The target was NuoE, a subunit of bacterial NADH-quinone oxidoreductase.

Target sequence: MSVRRLDPIQPESFKFSAANMRWAKAQVKKYPKGKQASAVIPLLWRAQEQHDGWLPEPALRVVAEMLDMAPIRVYEVATFYTMFNLSPVGKNFVQLCGTTPCWLRGADDLKAVCRRVIGEQNQVTEDGMLSWLEVECLGACTNAPMVQINKDYFEDLTAENFEELLTDLREGRDVKPGPQNGRQFSCPEGGATTLLNATASSSAKRSTKSTAKAKPGRGGK

Starting nanobody, numbered sequentially along the chain: EVQLVESGGGVVQPGGSLRLSCAASGFTFSELRMEWVRQAPGKGPEWVSSIYPEGVSILYADSVKGRFTISRDNSKNTLYLQMNSLRPEDTALYYCARGVWFGGGKLYGKPDYSSQGTLVTVSS

Computed backbone of the complex, before any changes:
Amino acid sequence: MSVRRLDPIQPESFKFSAANMRWAKAQVKKYPKGKQASAVIPLLWRAQEQHDGWLPEPALRVVAEMLDMAPIRVYEVATFYTMFNLSPVGKNFVQLCGTTPCWLRGADDLKAVCRRVIGEQNQVTEDGMLSWLEVECLGACTNAPMVQINKDYFEDLTAENFEELLTDLREGRDVKPGPQNGRQFSCPEGGATTLLNATASSSAKRSTKSTAKAKPGRGGK
Amino acid sequence: EVQLVESGGGVVQPGGSLRLSCAASGFTFSELRMEWVRQAPGKGPEWVSSIYPEGVSILYADSVKGRFTISRDNSKNTLYLQMNSLRPEDTALYYCARGVWFGGGKLYGKPDYSSQGTLVTVSS
Repeated sequence: MSVRRLDPIQPESFKFSAANMRWAKAQVKKYPKGKQASAVIPLLWRAQEQHDGWLPEPALRVVAEMLDMAPIRVYEVATFYTMFNLSPVGKNFVQLCGTTPCWLRGADDLKAVCRRVIGEQNQVTEDGMLSWLEVECLGACTNAPMVQINKDYFEDLTAENFEELLTDLREGRDVKPGPQNGRQFSCPEGGATTLLNATASSSAKRSTKSTAKAKPGRGGK
Repeated sequence: EVQLVESGGGVVQPGGSLRLSCAASGFTFSELRMEWVRQAPGKGPEWVSSIYPEGVSILYADSVKGRFTISRDNSKNTLYLQMNSLRPEDTALYYCARGVWFGGGKLYGKPDYSSQGTLVTVSS
């Protein structure tokens, strides 16, 4: 695991909003007396969400106090789990799966795109729009290679469509989560489109009005 | 339409004080992190301070820590910067910003709205 450090610039204090404080107290009560430390991960996640996607040191201390934990124990959780960001992140935070299954399916190509388009891990682009981090698991490795960007998952990535995705995000354009090739149900195995003869690519007009429900029959080009 | 209007600048002697204000309109001020940024003549923009919507999580550049105090009044959509113990190197055009990003004390990105700012001159 690479060395993970707190940001050199820290706020003087942190406080949960009124709504988040009520939620946090409810989370603590879900656990038996003496086991409230089990709420550490949910509380850190909520603090991170409140603080624009990263955890300042005072937030770790607030969580430790609420759970009656030594601050070092909360620090250990925050530094070991890559879902916790210890420095500010870009507006679009890209989490790239680097596990062996993803690596075998071309994750190195996607990592190269990140280094070229964004820069080193945990660096924010000069325009503030992108940052990225390699993570171990995104919870569903069956559709590798994939990335998570903020709360959305993007699958079936190639270096080419991934660079297009990053460019769209950097320019503030809307993007469609899920599979990026659109072909998972468009062809039988073995190239049925060849047998259909490029007719799908001729002059069919394409509609983009329904982004949430991909339909068979997005006209070929 | 987004508007950010700074005021309170002026000429002051070293060791003096000024209070800057930024009146915001055209967006939900109370939900956004806000920043003060300054630009000295012949230099690039420098991040000064950030304040989160709840008004408690506050960050300062090392060069101003202990001398400057950022605050906000969400009911008036107004951001403030109290500048004490001013030094000649604080001379700059000061402007408030939203949508900037920072880390490690460095500014990332441009403000999503440009304004004229308010000039602070510290000289004897």

All structures and binding outcomes described here were predicted by computer, and none was measured.

The first candidate made two replacements in the binder, Ser57 to His in CDR2 and Trp101 to Lys in CDR3, and was predicted to bind worse than the start. Neither version settled into a reliable position on the target, so contacts could not explain the decline, and neither replacement could be singled out. The start remained the parent sequence, the best design so far and the basis for the next candidate.

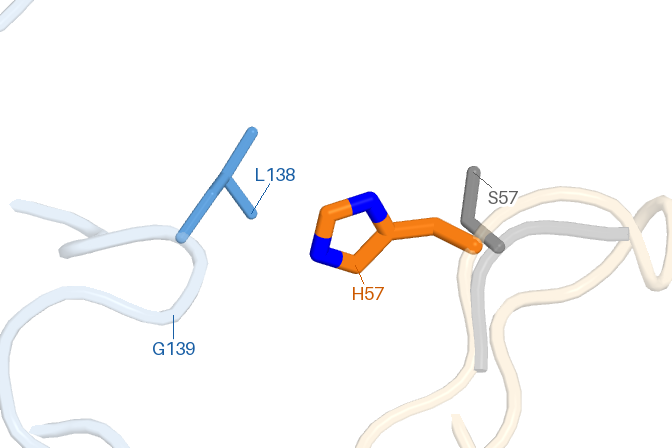
Ser57 to His near target Leu138 and Gly139, with the old binder overlaid on the new pose, the old side chain gray, the new one orange and target residues blue. Dashes in these pictures mark polar contacts in a single prediction; a bond that most other predictions lack is treated as absent in the text.

Replacing binder Tyr52 with Val was predicted to be harmful. It exchanged an aromatic ring and its hydroxyl in CDR2 for a small branched side chain. With the binding mode uncertain both before and after, no particular lost interaction could be identified.

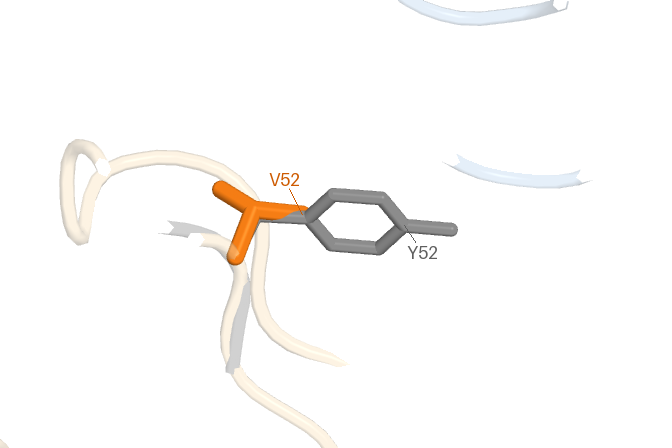
Tyr52 to Val, with the old binder overlaid on the new pose and no target residue near enough to draw.

The next candidate changed binder Leu59 to Gln and was inferior by the score. A hydrophobic side chain at the end of CDR2 became a polar amide, but the placement on the target was again too doubtful to interpret. The parent sequence was kept.

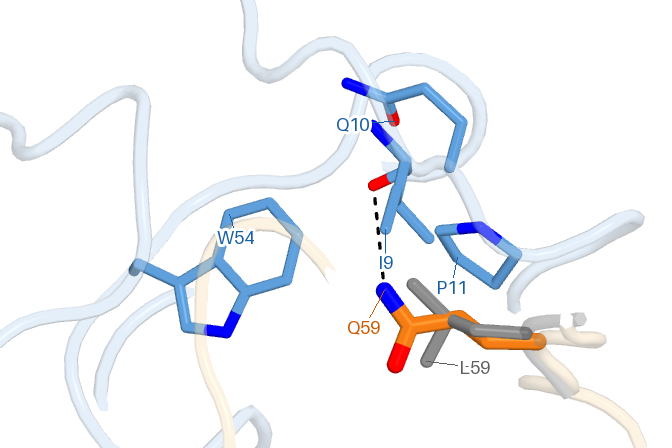
Leu59 to Gln beside target Ile9, Gln10, Pro11 and Trp54.

With Trp101 changed to Ile, the nanobody was predicted to bind far better. It now took up a well-defined position, in which binder Ile101 rested against Gly90 and Gly128 in two target loops. Glycines have no side chain, so a compact hydrophobic group can approach their backbone closely. Perhaps the large tryptophan ring had not fitted there, although the uncertain starting structure left that an inference. This candidate became the parent sequence.

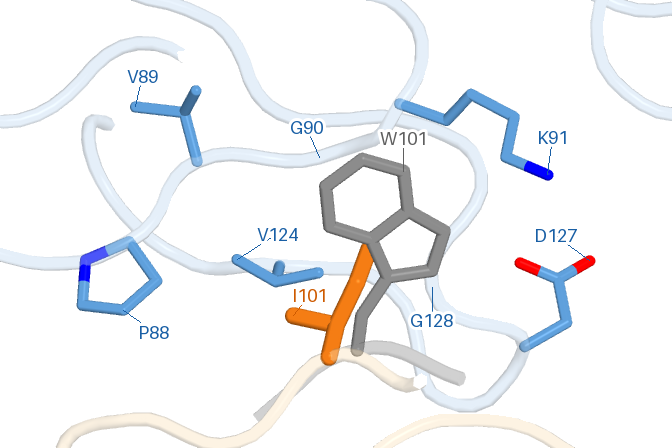
Trp101 to Ile among target Pro88, Val89, Gly90, Lys91, Val124, Asp127 and Gly128.

On that background, changing binder Gly109 to His was predicted to be severely damaging. The backbone of this CDR3 glycine had formed a hydrogen bond with the backbone of target Glu126, and the candidate had no dependable binding mode. Histidine has the same backbone groups, so the likely difficulty was a lack of room for its side chain, or a loop shape that needed the flexibility of glycine.

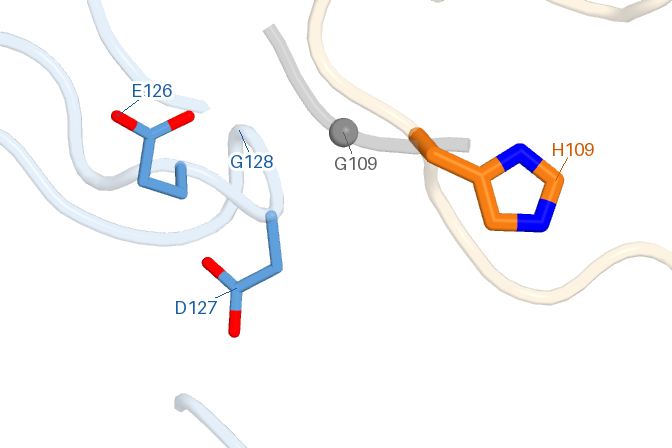
Gly109 to His next to target Glu126, Asp127 and Gly128.

A candidate combining Val56 to Gln with Tyr108 to Asp was far inferior by the score. In the parent sequence, binder Val56 lay against target Ser13, Phe14 and Lys15, with a hydrogen bond from its backbone to Ser13, while binder Tyr108 covered target Val124, Thr125 and Glu126. Afterwards the complex could not be modelled with confidence. Both replacements traded good packing groups for more polar ones, and the aspartate may have been repelled by Glu126, but their separate effects were unknown.

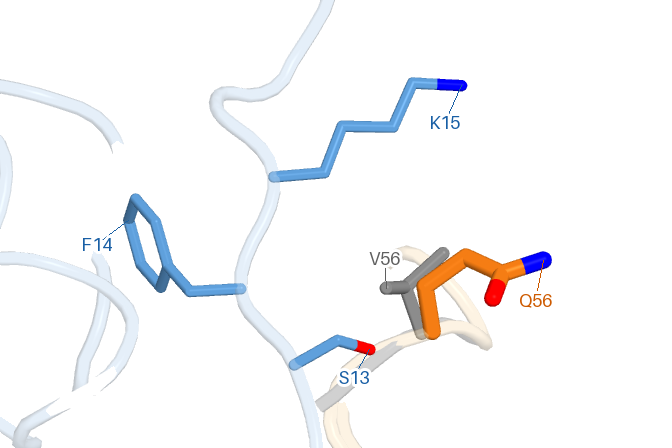
Val56 to Gln near target Ser13, Phe14 and Lys15, with the candidate superimposed on the earlier pose.

Changing binder Tyr52 to Lys gave a candidate predicted to bind much more weakly. The tyrosine had made hydrogen bonds to target His51 and Trp54 and pressed against His51 and Asp52, whereas the lysine version found no convincing position. A positive charge near an aspartate might have looked attractive, but a flexible lysine probably could not stand in for a flat ring with a precisely placed hydroxyl. The earlier valine had lacked those features too.

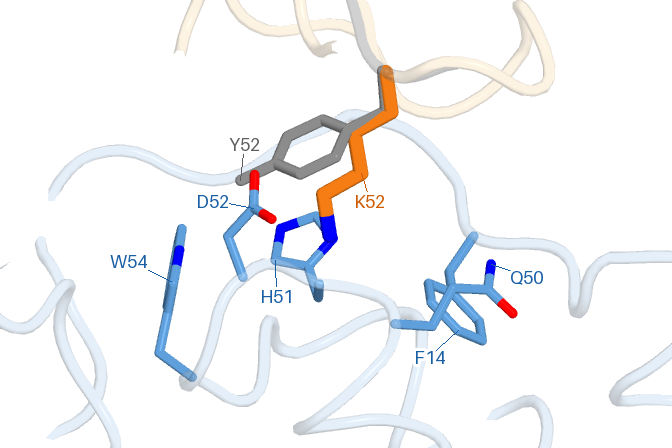
Tyr52 to Lys, overlaid on the earlier pose, with target Phe14, Gln50, His51, Asp52 and Trp54.

Two replacements in the binder's CDR3, Gly105 to Leu and Gly109 to Glu, were together predicted to be very harmful. Gly105 had made no consistent contact, Gly109 had supplied the backbone hydrogen bond to target Glu126, and the new binding mode was unresolved. A glutamate near the target's acidic Glu126 and Asp127 could have added repulsion to crowding. The leucine might also have contributed, since a glycine can shape a loop without touching the target.

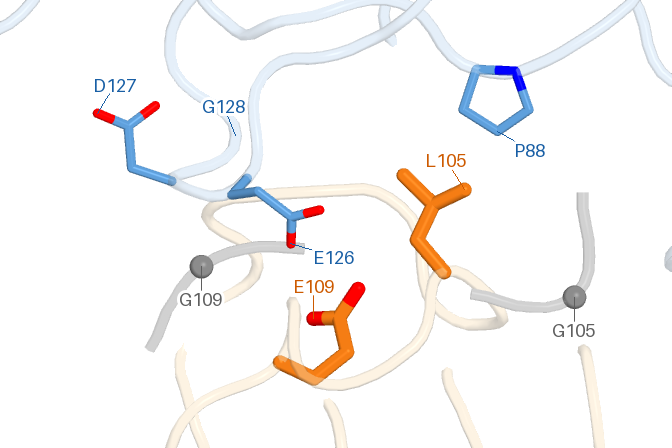
Gly105 to Leu and Gly109 to Glu, overlaid on the earlier pose, with target Pro88, Glu126, Asp127 and Gly128.

The candidate that took binder Leu59 to Phe was predicted to bind far worse. Leucine had nestled against Ile9, Gln10 and Pro11 near the target's amino terminus, and with phenylalanine the docking became unreliable. Both residues are hydrophobic, so the result suggested that size and shape mattered here, with a rigid ring fitting less well than a branched chain.

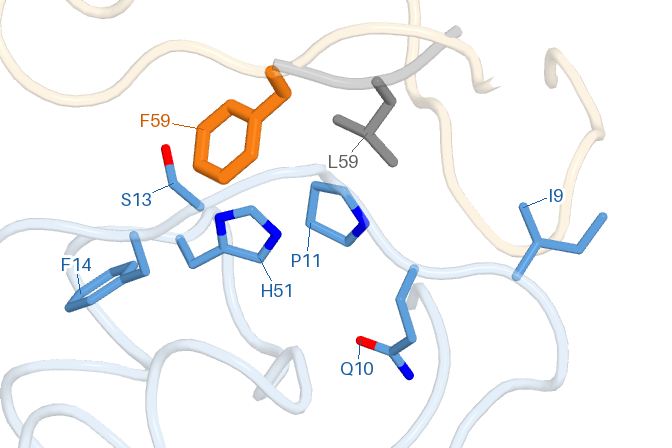
Leu59 to Phe among target Ile9, Gln10, Pro11, Ser13, Phe14 and His51.

Replacing binder Gly109 with Arg was predicted to be highly damaging. The arrangement that had included the backbone bond to target Glu126 gave way to an uncertain one, even though arginine's charge complemented that acidic loop. Histidine and arginine had now each fared badly alone, and glutamate in a pair, which pointed to space or backbone geometry more than to charge.

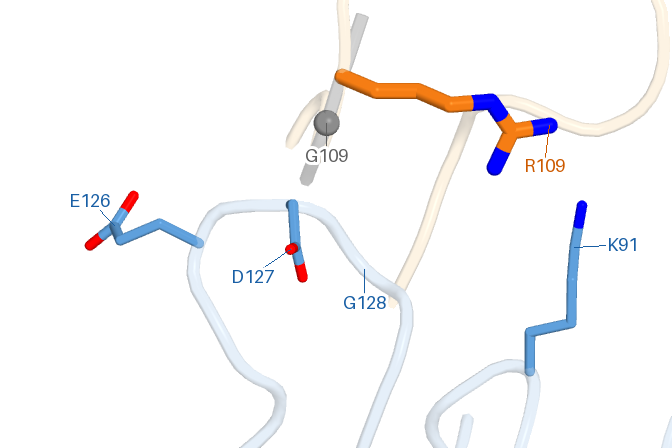
Gly109 to Arg, superimposed on the earlier pose, near target Lys91, Glu126, Asp127 and Gly128.

When binder Ile101 was changed to Phe, the candidate was predicted to bind more weakly. Isoleucine had fitted against target Gly90 and Gly128, but phenylalanine kept no stable contact. Elsewhere, the binder's framework residue Trp47 lost its packing against target Ile9, so the ring may have shifted the whole nanobody. Like the original tryptophan, this aromatic side chain seemed less suited to the site than isoleucine, which was retained.

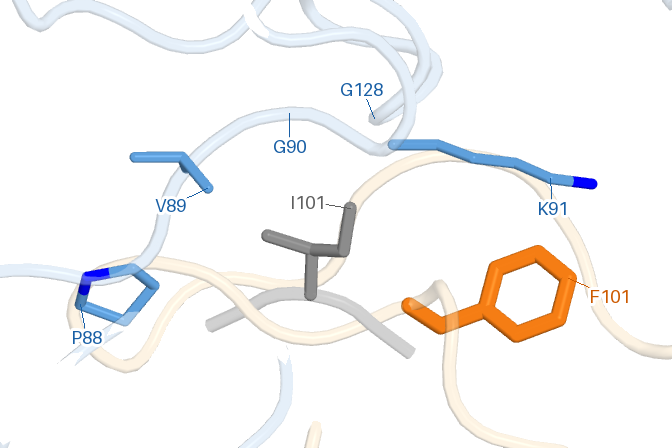
Ile101 to Phe beside target Pro88, Val89, Gly90, Lys91 and Gly128.

Next came Arg33 to Tyr together with Leu59 to Val, a pair that was greatly inferior by the score. Binder Arg33, in CDR1, had formed a salt bridge with target Asp52, and binder Leu59 had lain along target Ile9, Gln10 and Pro11. No trustworthy complex emerged for the candidate. Tyrosine could not supply the charge and valine had a shorter reach, so either replacement, or both, might have been responsible.

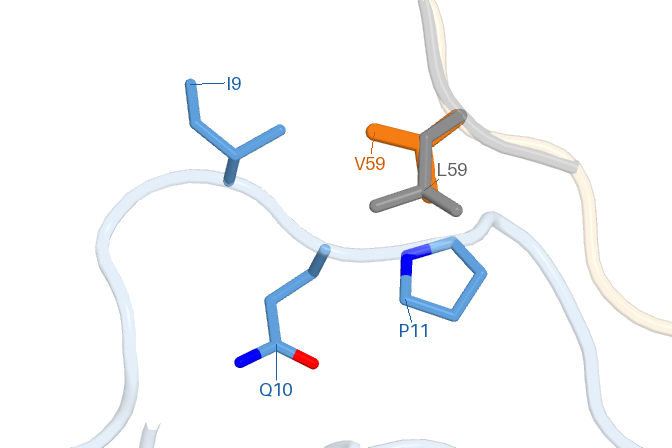
Leu59 to Val, overlaid on the earlier pose, with target Ile9, Gln10 and Pro11.

On its own, changing binder Leu59 to Asn was predicted to be strongly harmful. Asparagine still met target Pro11 but no longer packed against Ile9 or Gln10, and binder Trp47 also lost its contact with Ile9. Leu59 and Trp47 therefore appeared to form one hydrophobic patch around that target isoleucine, which a small polar amide could not sustain. The parent sequence still differed from the start only by Ile101.

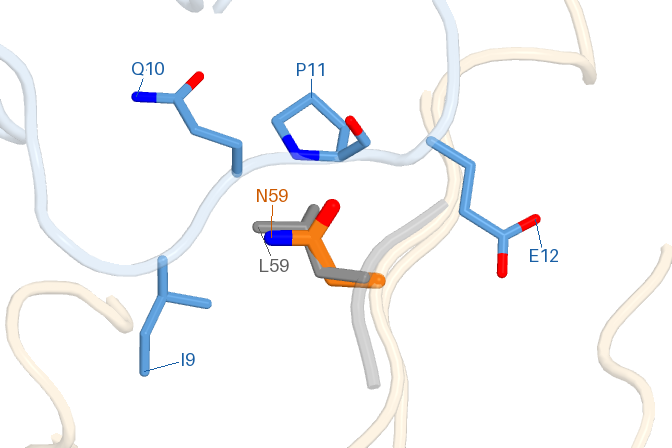
Leu59 to Asn near target Ile9, Gln10, Pro11 and Glu12.

A candidate carrying Ile58 to Phe and Gly103 to Arg was predicted to bind better. Binder Gly103 had only grazed target Asp7 and Pro88, whereas arginine lay against Ser87 and Pro88 and made hydrogen bonds to the backbone of Pro88 and Asn122. Binder position 58, meanwhile, lost its backbone hydrogen bond with target Glu12, and the phenylalanine merely brushed Pro11 and Glu12. Binder Val56 also stopped packing against target Ser13 and Phe14. Arginine's long reach and hydrogen-bond donors suit exposed loop backbone, making it a plausible source of the gain, but it was never added alone. Both replacements entered the parent sequence.

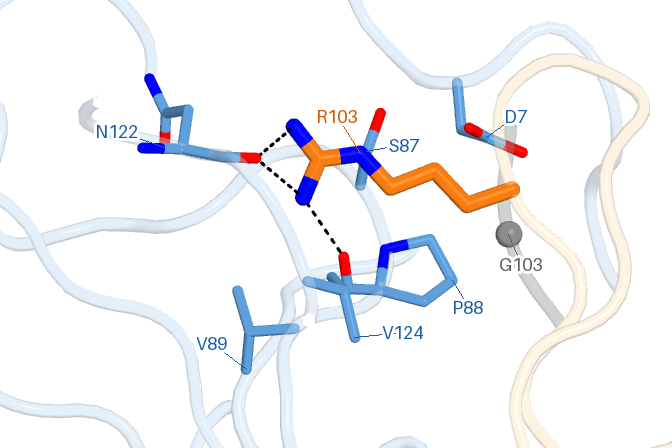
Gly103 to Arg among target Asp7, Ser87, Pro88, Val89, Asn122 and Val124.

Changing the binder's new Phe58 to Lys was predicted to be advantageous. Like the phenylalanine, lysine made only glancing contact, in its case with target Gln10, Pro11 and Glu12. The clearer difference was at binder Val56, which regained its packing against target Ser13 and Phe14. A flexible, water-compatible side chain may have let this stretch of CDR2 settle back against the target. Attraction to Glu12 was also possible, though no salt bridge appeared. This candidate became the parent sequence.

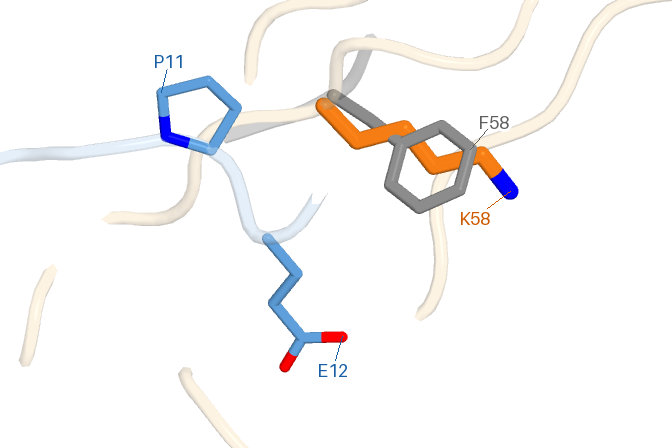
Phe58 to Lys beside target Pro11 and Glu12.

With Val56 replaced by Arg, the binder was predicted to bind much worse. Valine had sat against target Ser13, Phe14 and Lys15 while its backbone bonded to Ser13, and the arginine version could not be placed reliably. A long positive side chain may have crowded that close approach or been repelled by Lys15. Crowding would also have fitted the earlier glutamine result, although that candidate had carried a second replacement.

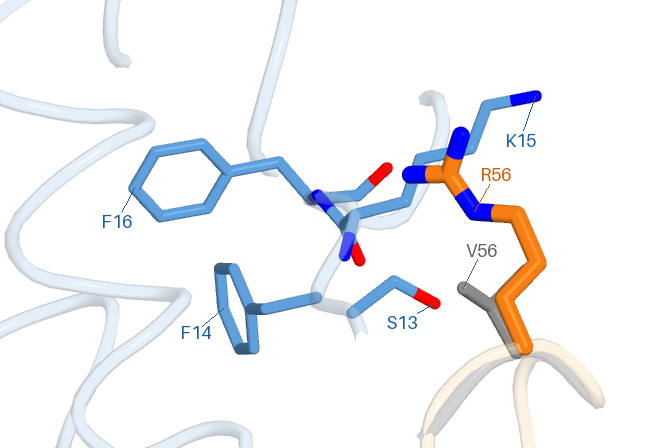
Val56 to Arg, superimposed on the earlier pose, with target Ser13, Phe14, Lys15 and Phe16.

Taking binder Arg103 to Tyr made the candidate far inferior by the score. Arginine had packed against target Ser87 and Pro88 and bonded to the backbone of Pro88 and Asn122, but with tyrosine the binding mode was in doubt. A stiff ring with one hydroxyl probably could not bridge the two target loops in the same way, and the arginine stayed.

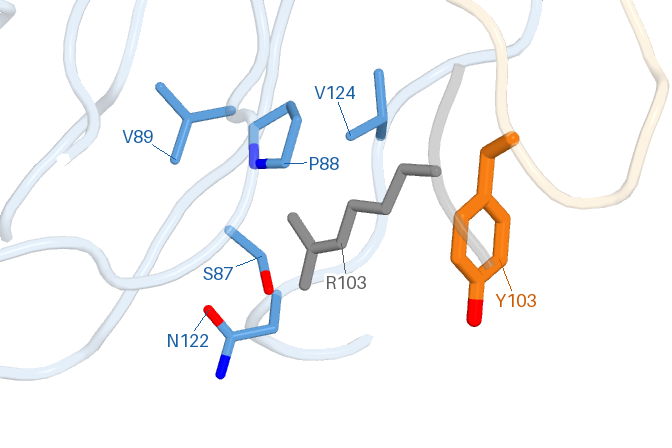
Arg103 to Tyr, overlaid on the earlier pose, near target Ser87, Pro88, Val89, Asn122 and Val124.

The best design overall differed from the start by Ile58 to Lys, Trp101 to Ile and Gly103 to Arg. It was predicted to bind far better than the start, through a confidently modelled interface.

Its sequence was: EVQLVESGGGVVQPGGSLRLSCAASGFTFSELRMEWVRQAPGKGPEWVSSIYPEGVSKLYADSVKGRFTISRDNSKNTLYLQMNSLRPEDTALYYCARGVIFRGGKLYGKPDYSSQGTLVTVSS

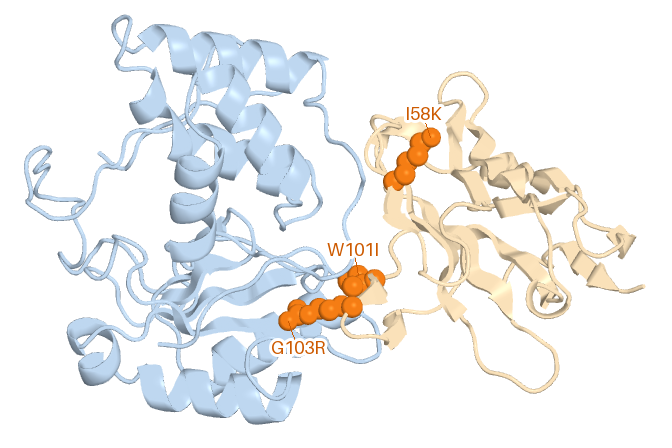
The whole final complex, with the target pale blue, the binder pale orange and the side chains that differ from the start as orange spheres.

Taken together, the predictions favored a binder that fitted closely against the target's loops. On one side, binder Arg33 supplied a positive charge for target Asp52, and binder Tyr52 offered a ring to target His51 and Asp52 and a hydrogen bond to Trp54. A small hydrophobic valine at binder position 56 suited target Ser13 through Lys15, with binder Ser57 bonding to the backbone of Ser13. Leucine was preferred at binder position 59, where it met target Ile9 through Pro11 and Trp54, while binder Trp47 and Phe102 also gathered around Ile9. At the peripheral position 58, lysine was favored over phenylalanine.

In CDR3, the predictions favored a compact isoleucine at 101 against target Gly90 and Gly128, an arginine at 103 reaching the backbone of target Pro88 and Asn122, and a glycine at 109 pairing backbone to backbone with target Glu126. Binder Lys106 added a salt bridge to that glutamate, and binder Tyr108 rested on target Val124. The changes to avoid were aromatic rings at 59, 101 or 103, polar amides at 59, long polar side chains at 56, loss of the tyrosine at 52 and added bulk at 109, even where a new charge seemed to complement the target.